# Side-chain substitutions in a nanobody against the PIAS1 PINIT domain

A site built largely from loops, with hydrophobic side chains scattered among charged and polar groups, poses a chemical problem: a binder must bury the former without leaving the latter unpaired. The site examined here lay on the PINIT domain of the human E3 SUMO-protein ligase PIAS1.

Target sequence: HLTSALHPVHPDIKLQKLPFYDLLDELIKPTSLASDNSQRFRETCFAFALTPQQVQQISSSMDISGTKCDFTVQVQLRFCLSETSCPQEDHFPPNLCVKVNTKPCSLPGYLPPTKNGVEPKRPSRPINITSLVRLSTTVPNTIVVSWTAEIGRNYSMAVYLVKQL

Starting nanobody: ELQLVESGGGLVQAGGSLTVSCAASGFSLDDNWVGWSRQAPGKERELVAMITPDGYTFYADTVEGRFTISRDNAKNTLYLQMNSLKPEDTAMYYCVALLPGEDPDSGEFDPYWGQGTQVTVSG

Computed backbone of the complex, before any changes:
């Protein structure tokens, strides 16, 4: 199928700046996820490569002194509505599933509904995928995103390299 | 059941060499970030060396150029070759495997530690 019902990629799609992170690079610029009324389940694949400097920034930021091993230089996956009127908050598409380098990415669970008949809500936030990233300059990282199409709404995805302050 | 068993520690003179090894069971070394850390008495644990599934290696500044991390996937065994040893390298050396955390809010690893092997550098 060579034609899709993609909305045009808008250079003006922007996510809200996060207060405790510095943006170091856009590994994947905000890109519209495909949506089309004839297809309810959608899946698409993205890829990004790291430079040798970025590999070193991530690896040298590893902190193993605590109860967890974490990184101050991180790879973040973010989703938002494809709206250009203002910077967008994080907003997951319905039934979002993510795999990074073929491994499942843990996402926040659905909250119980507050009233009968109301759909469960999933808190949307940046997803730190650093532990799933390949530290390679020759093999791209792959992200497979699947979701349920929603009439009248279009979503975008971005991947950022950030430093936690 | 996950197991990490270090061996090969001992007493060595300054300027000498030693190889420590870590046999893993219950998981594959080439699927995970694996490495070595060390802790001297009264000091904090520090990372020594790490190797990623794709074979990228990185080292603490204090050991770079002297230590080499490697793995043998057929034996599921991790190695640390330590050359030009100094008294400051005296420590308990721990094998660590970094397993993906299950916390949905973090891209952190859950570290799984071995019991350690003592390396003592005299002189």
């Amino acid at each position: 199928h060579l034609t899709s019902a993609l909305h045009p990629v808008h250079p003006d799609i922007k996510l809200q700046k996060l207060p405790f992170y510095d943006l170091l690079d856009e590994l994947i610029k905000p890109t519209s996820l495909a949506s089309d009324n004839s297809q309810r389940f959608r899946e698409t694949c993205f890829a990004f490569a790291l430079t040798p400097q970025q590999v070193q920034q991530i690896s040298s930021s590893m902190d193993i002194s605590g109860t967890k091993c974490d990184f101050t230089v991180q790879v973040q996956l973010r989703f938002c509505l494809s709206e250009t009127s203002c910077p967008q908050e994080d907003h997951f598409p319905p039934n979002l599933c993510v795999k990074v380098n073929t491994k499942p990415c843990s996402l926040p669970g659905y909250l119980p509904p507050t009233k009968n008949g109301v759909e469960p809500k999933r808190p949307s936030r940046p997803i730190n995928i650093t532990s799933l990233v390949r530290l390679s300059t020759t093999v791209p990282n792959t992200i497979v995103v699947s979701w349920t199409a929603e009439i009248g709404r279009n979503y975008s995805m971005a991947v950022y390299l950030v430093k936690q302050l | 059941e996950l197991q990490l068993v270090e061996s090969g520690g001992g007493l060595v003179q300054a300027g000498g060499s030693l190889t420590v090894s870590c046999a893993a069971s219950g998981f594959s070394l080439d699927d995970n970030w694996v490495g070595w850390s060390r802790q001297a008495p009264g000091k904090e644990r520090e990372l020594v060396a790490m190797i990623t599934p794709d074979g990228y290696t990185f080292y603490a500044d204090t050991v770079e150029g002297r230590f080499t991390i490697s793995r043998d996937n057929a034996k599921n065994t991790l190695y640390l070759q330590m050359n030009s040893l100094k008294p400051e390298d005296t420590a308990m050396y721990y094998c660590v495997a970094l397993l993906p955390g299950e916390d949905p809010d973090s891209g952190e690893f859950d570290p799984y530690w071995g019991q350690g092997t003592q390396v003592t550098v005299s002189g």

All structures and mutational effects were computed rather than measured. Residues were numbered sequentially along each chain, not by an antibody scheme. Each candidate was compared with its parent, the best design up to that point.

## P111→V

This CDR3 mutation was predicted to be damaging and was dropped. Valine, which unlike proline has an amide hydrogen, formed a backbone hydrogen bond with target T67 and reached target I64 and C69. Losses elsewhere, including the contacts of binder L47 and V96 with target I64, may have outweighed these gains.

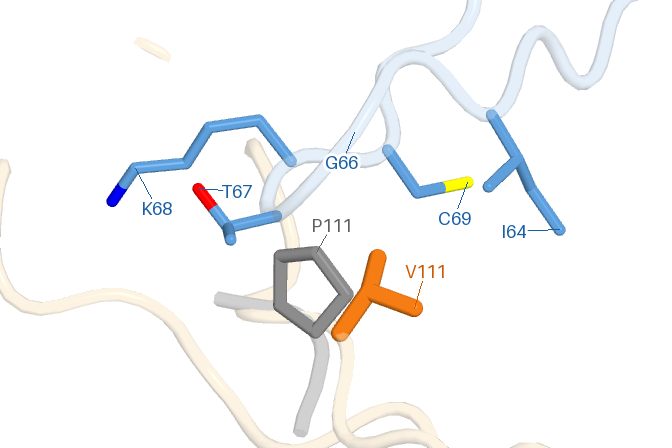
P111→V near target I64, T67, K68 and C69, with the old side chain gray, the new one orange and target residues blue. In every panel, a dashed line is a polar contact in that particular model; the text counts only contacts that most of the models share.

## P104→S/F109→M/P111→A

Predicted affinity increased, and this candidate became the parent. Binder A111 gained a backbone hydrogen bond with target T67, while methionine preserved the phenylalanine's contacts with target C69, F71 and S131. Binder S104 gave up most of the proline's packing. The new bond plausibly helped, but no mutation was isolated.

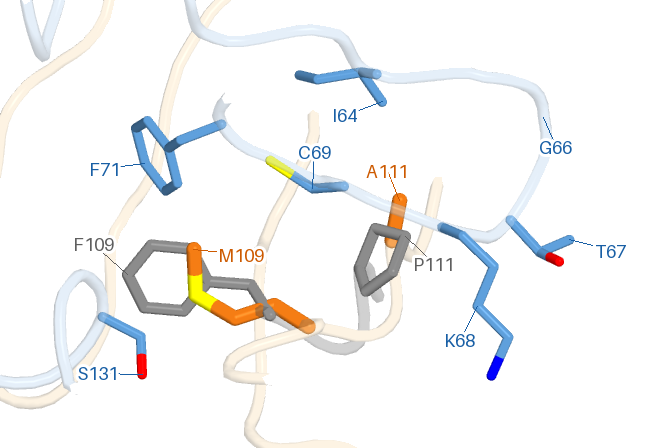
F109→M/P111→A with target T67, C69, F71 and S131.

## E108→D/M109→W/D110→Q/A111→R

These mutations were predicted to diminish binding greatly and were discarded. The pose shifted, and the binder lost its backbone bonds to target C69 and T67 and its salt bridge to target K68. The bulkier tryptophan and arginine may have prevented close pairing of the two backbones.

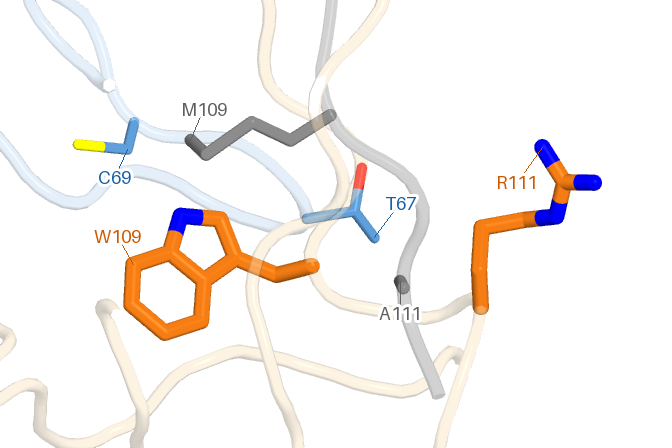
M109→W/A111→R near target T67 and C69, with the parent superposed on the new pose.

## G107→N

This single mutation was predicted to boost binding and was kept. Glycine had only grazed target N128. Asparagine hydrogen-bonded to the backbones of target S106 and N128 and rested against target L132, while its own backbone bonded to target S131. A short amide, able to donate and accept hydrogen bonds, appeared well suited to this exposed main chain.

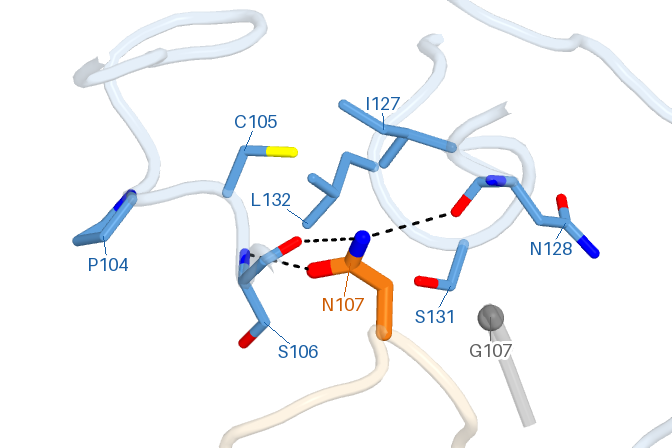
G107→N among target S106, N128, S131 and L132.

## F58→Q/S104→T/N107→H/A111→S

Predicted affinity decreased sharply, so the parent was retained. Histidine kept the bond to target S106 but not that to target N128. Binder Q58 traded aromatic packing against target M62 for bonds to target S59 and S60. Additional hydrogen bonds from binder T104 and S111 evidently did not compensate.

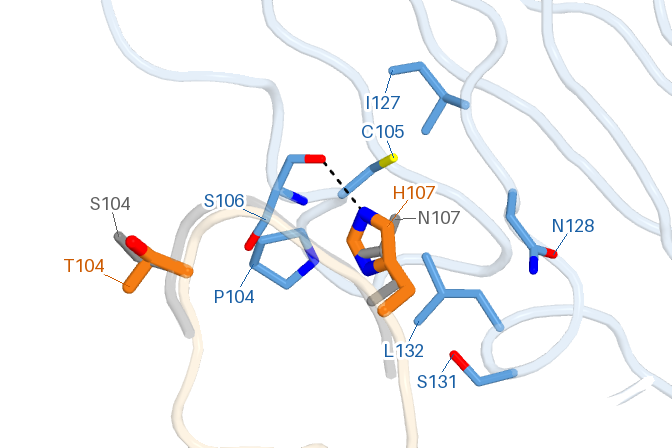
N107→H/S104→T beside target C105, S106, N128 and L132.

## W33→Q/F58→N/E108→Y/M109→D

This combination was predicted to be severely damaging and was rejected. Binder Q33 scarcely reached target M62, F71 and L135, which tryptophan had covered. Binder N58 lost target M62, and binder D109 kept only its backbone bond to target C69. Uncovering the hydrophobic patch probably cost more than binder Y108 recovered at target K68 and N128.

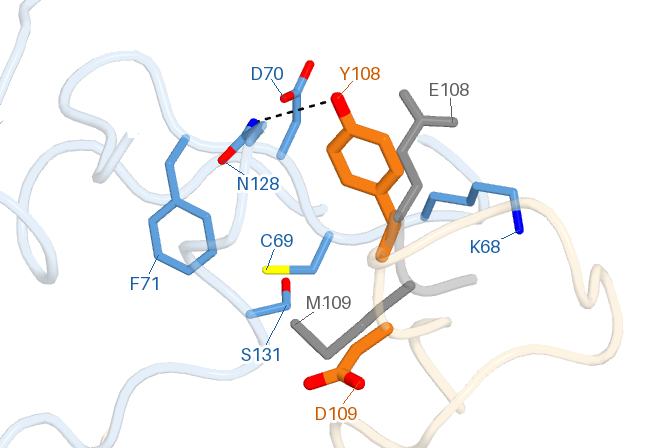
M109→D/E108→Y with target K68, C69, F71 and N128.

## M50→Y/N107→K/M109→I

Predicted affinity decreased, and the mutations were not kept. Lysine reached toward target R125 and P126, forfeiting the asparagine's hydrogen bonds. This was a likely cause, since isoleucine preserved the methionine's contacts and binder Y50 still met target M62, although binder F58 no longer did.

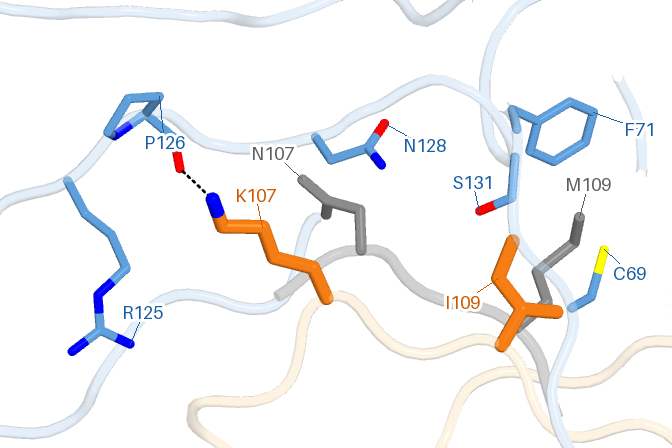
N107→K/M109→I near target C69, F71, R125 and P126, with the parent superposed on the new pose.

## Y56→F

This CDR2 mutation was predicted to be tolerated, without benefit, and the parent stood. The ring stayed against target L135 and exchanged target V55 for S136. The tyrosine hydroxyl had no hydrogen bond to the target in this parent, which may explain its dispensability.

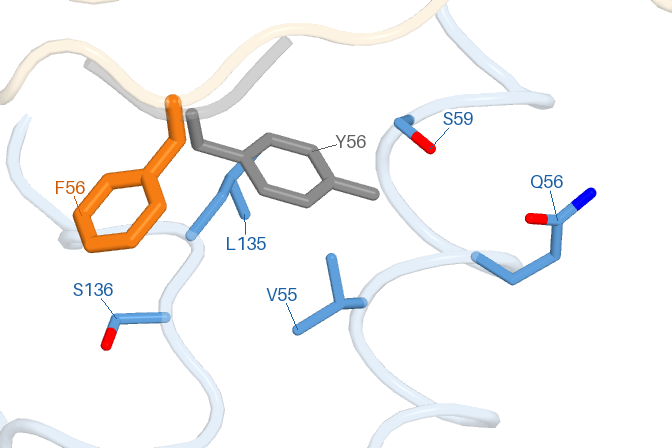
Y56→F beside target V55, S59, L135 and S136.

## F58→K/N107→Y/M109→Q

A large decrease in predicted affinity eliminated this candidate. In a shifted pose, binder Y107 bonded to target Y21 in place of the asparagine's partners, and binder Q109 lost the backbone bond to target C69 and the packing against target F71. Binder K58 brought a charge near hydrophobic target M62 and I64. Any of these could have contributed.

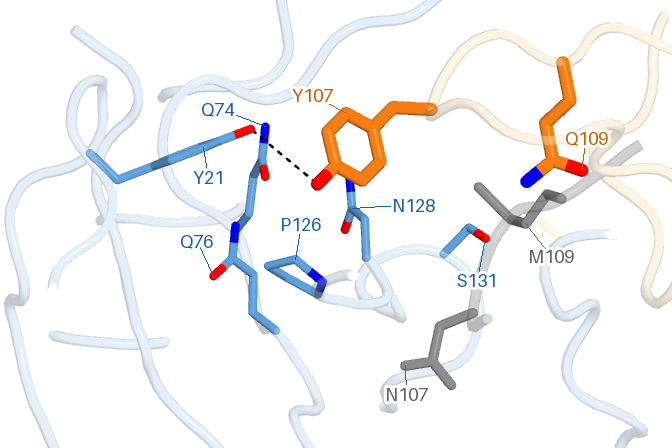
N107→Y/M109→Q near target Y21, N128 and S131, with the parent superposed on the new pose.

## W33→Y/Y56→F/D103→E/A111→V

Predicted affinity was essentially unchanged, and the parent remained. Binder Y33 kept target M62 but lost F71 and L135, while binder F56 packed as before. Binder E103 gained a salt bridge with target K68, and binder V111 added packing that included target I64 and C69. Gains and losses may have cancelled.

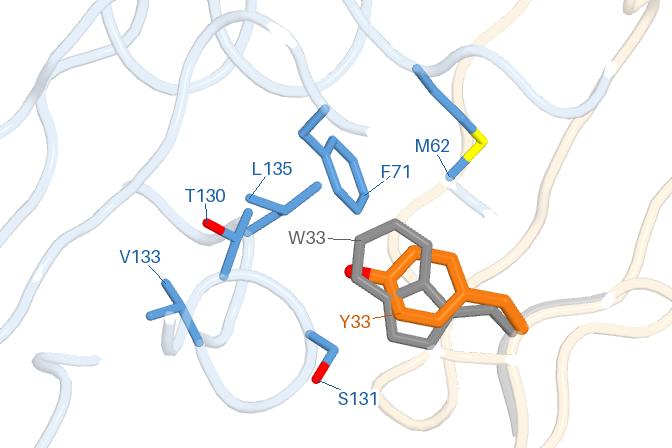
W33→Y facing target M62, F71 and L135.

## L98→V/N107→F/D110→E

This set was predicted to be strongly damaging and was discarded. The shorter binder V98 lost target I64, and binder E110, despite its conserved charge, lost the salt bridge to target K68. Phenylalanine lay against target L107, P108 and I127, but this packing apparently could not offset the missing polar interactions.

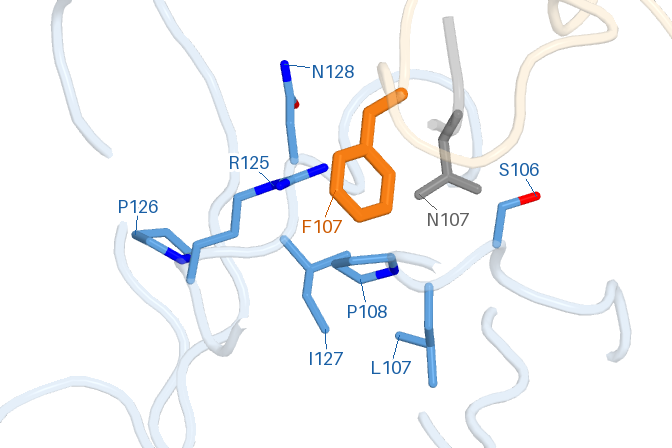
N107→F among target S106, L107, P108, R125 and I127.

## D30→S/W33→Y/P100→L/A111→V

This candidate was predicted to be slightly advantageous and became the parent. Binder L100 reached target L132, whereas proline had made no lasting contact. Binder V111 kept the backbone bond to target T67 and added packing around it. Binder Y33 lost target F71, and binder S30 stayed off the interface. Added hydrophobic contact may explain the small gain, though no single mutation could be credited.

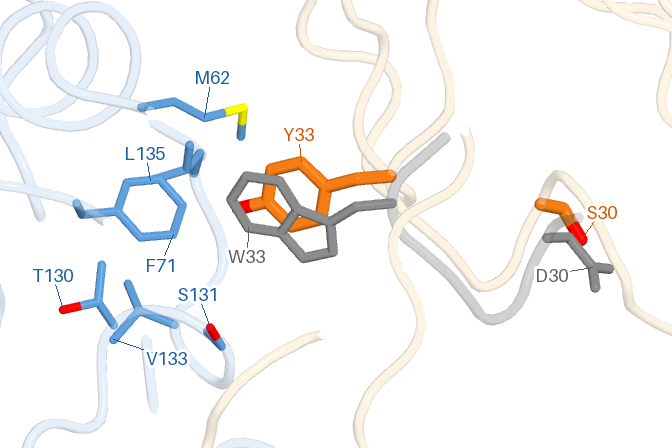
W33→Y/D30→S, with target M62, F71 and L135.

## S28→A/S106→D/E108→S/M109→R

These mutations were predicted to be tolerated but were not adopted. Arginine lost target F71, yet kept the backbone bond to target C69 and bonded to the backbone of target S131. Binder S108 removed a negative charge near target D70 and bonded to target K68, perhaps offsetting the lost packing. Binder A28 and D106 made little or no contact.

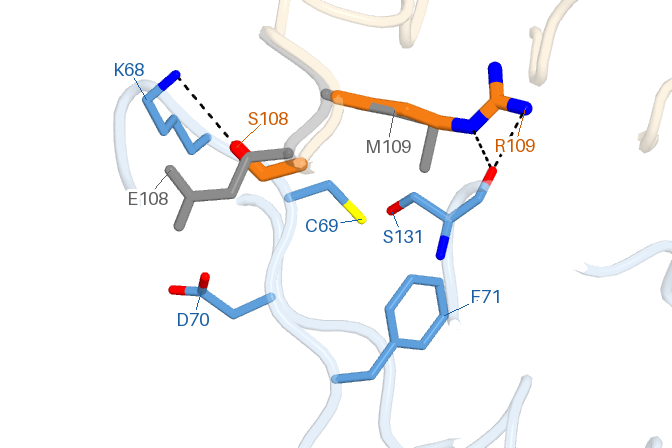
M109→R/E108→S with target K68, C69, D70, F71 and S131.

## F58→S/L98→M/S106→N

The mutations were predicted to diminish binding and were dropped. Methionine matched the leucine's contacts with target M62, I64 and C69, and binder N106 remained peripheral. Removal of the binder's F58 ring from target S59 and M62 was therefore the likeliest cause.

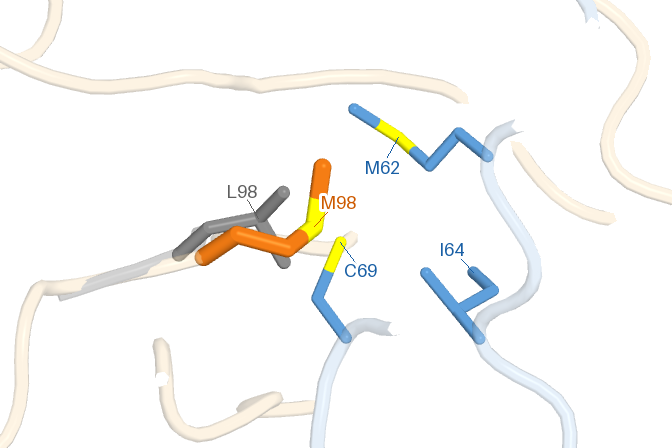
L98→M against target M62, I64 and C69.

## D54→Y/Y56→K/M109→Q/V111→L

Predicted affinity decreased greatly, and the parent was kept. No reliable binding geometry emerged, so new contacts could not explain the result. The replaced residues had provided a salt bridge to target R134, a hydrogen bond to target S59 and packing against target V55, F71 and I64.

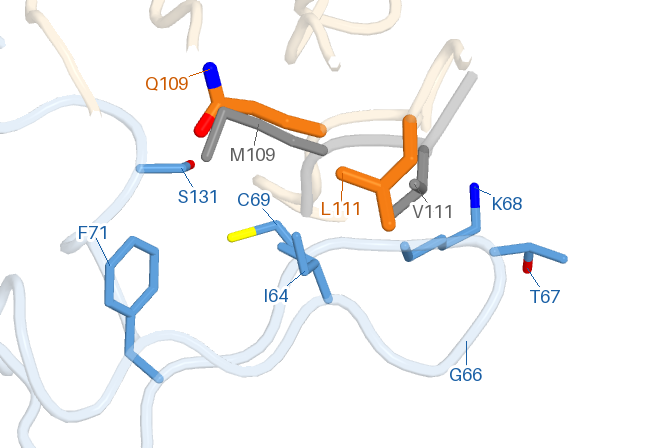
V111→L/M109→Q with target I64, T67, C69 and F71.

## Final design and preferences of the site

The best design overall came from D30→S/W33→Y/P100→L/A111→V and also carried P104→S, G107→N and F109→M. It was predicted to bind far better than the starting nanobody.

Final nanobody: ELQLVESGGGLVQAGGSLTVSCAASGFSLSDNYVGWSRQAPGKERELVAMITPDGYTFYADTVEGRFTISRDNAKNTLYLQMNSLKPEDTAMYYCVALLLGEDSDSNEMDVYWGQGTQVTVSG

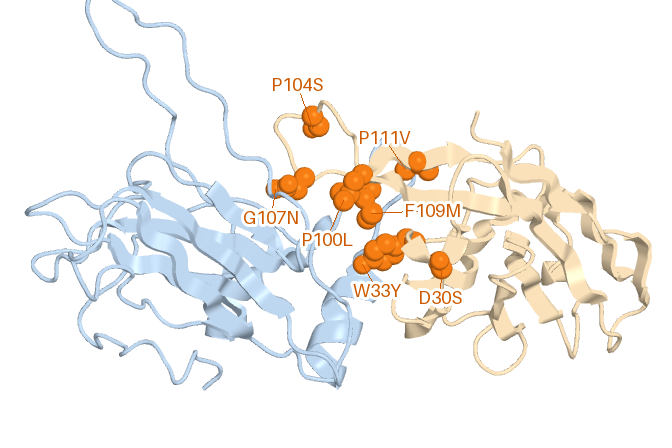
The final complex, with the target pale blue, the binder pale orange and side chains differing from the start as orange spheres.

The predictions favored a CDR3 that paired its backbone with target C69 and T67 through binder positions 109 and 111. Methionine suited 109, and arginine was tolerated in one combination. Alanine or valine served at 111 alongside other mutations, although valine alone was unfavorable in the starting design. The clearest preference was for asparagine at binder 107, bonding to the target's main chain.

Around this core, the models favored aromatic residues at binder 33, 56 and 58 and leucines at 98 and 100, covering target V55, M62, I64, L132 and L135. Binder D54 and D110 paired with target R134 and K68. Combinations that placed nonaromatic polar residues at binder 33 or 58, enlarged N107, replaced either aspartate or broke the backbone pairing were disfavored, although the individual contributions were not separated.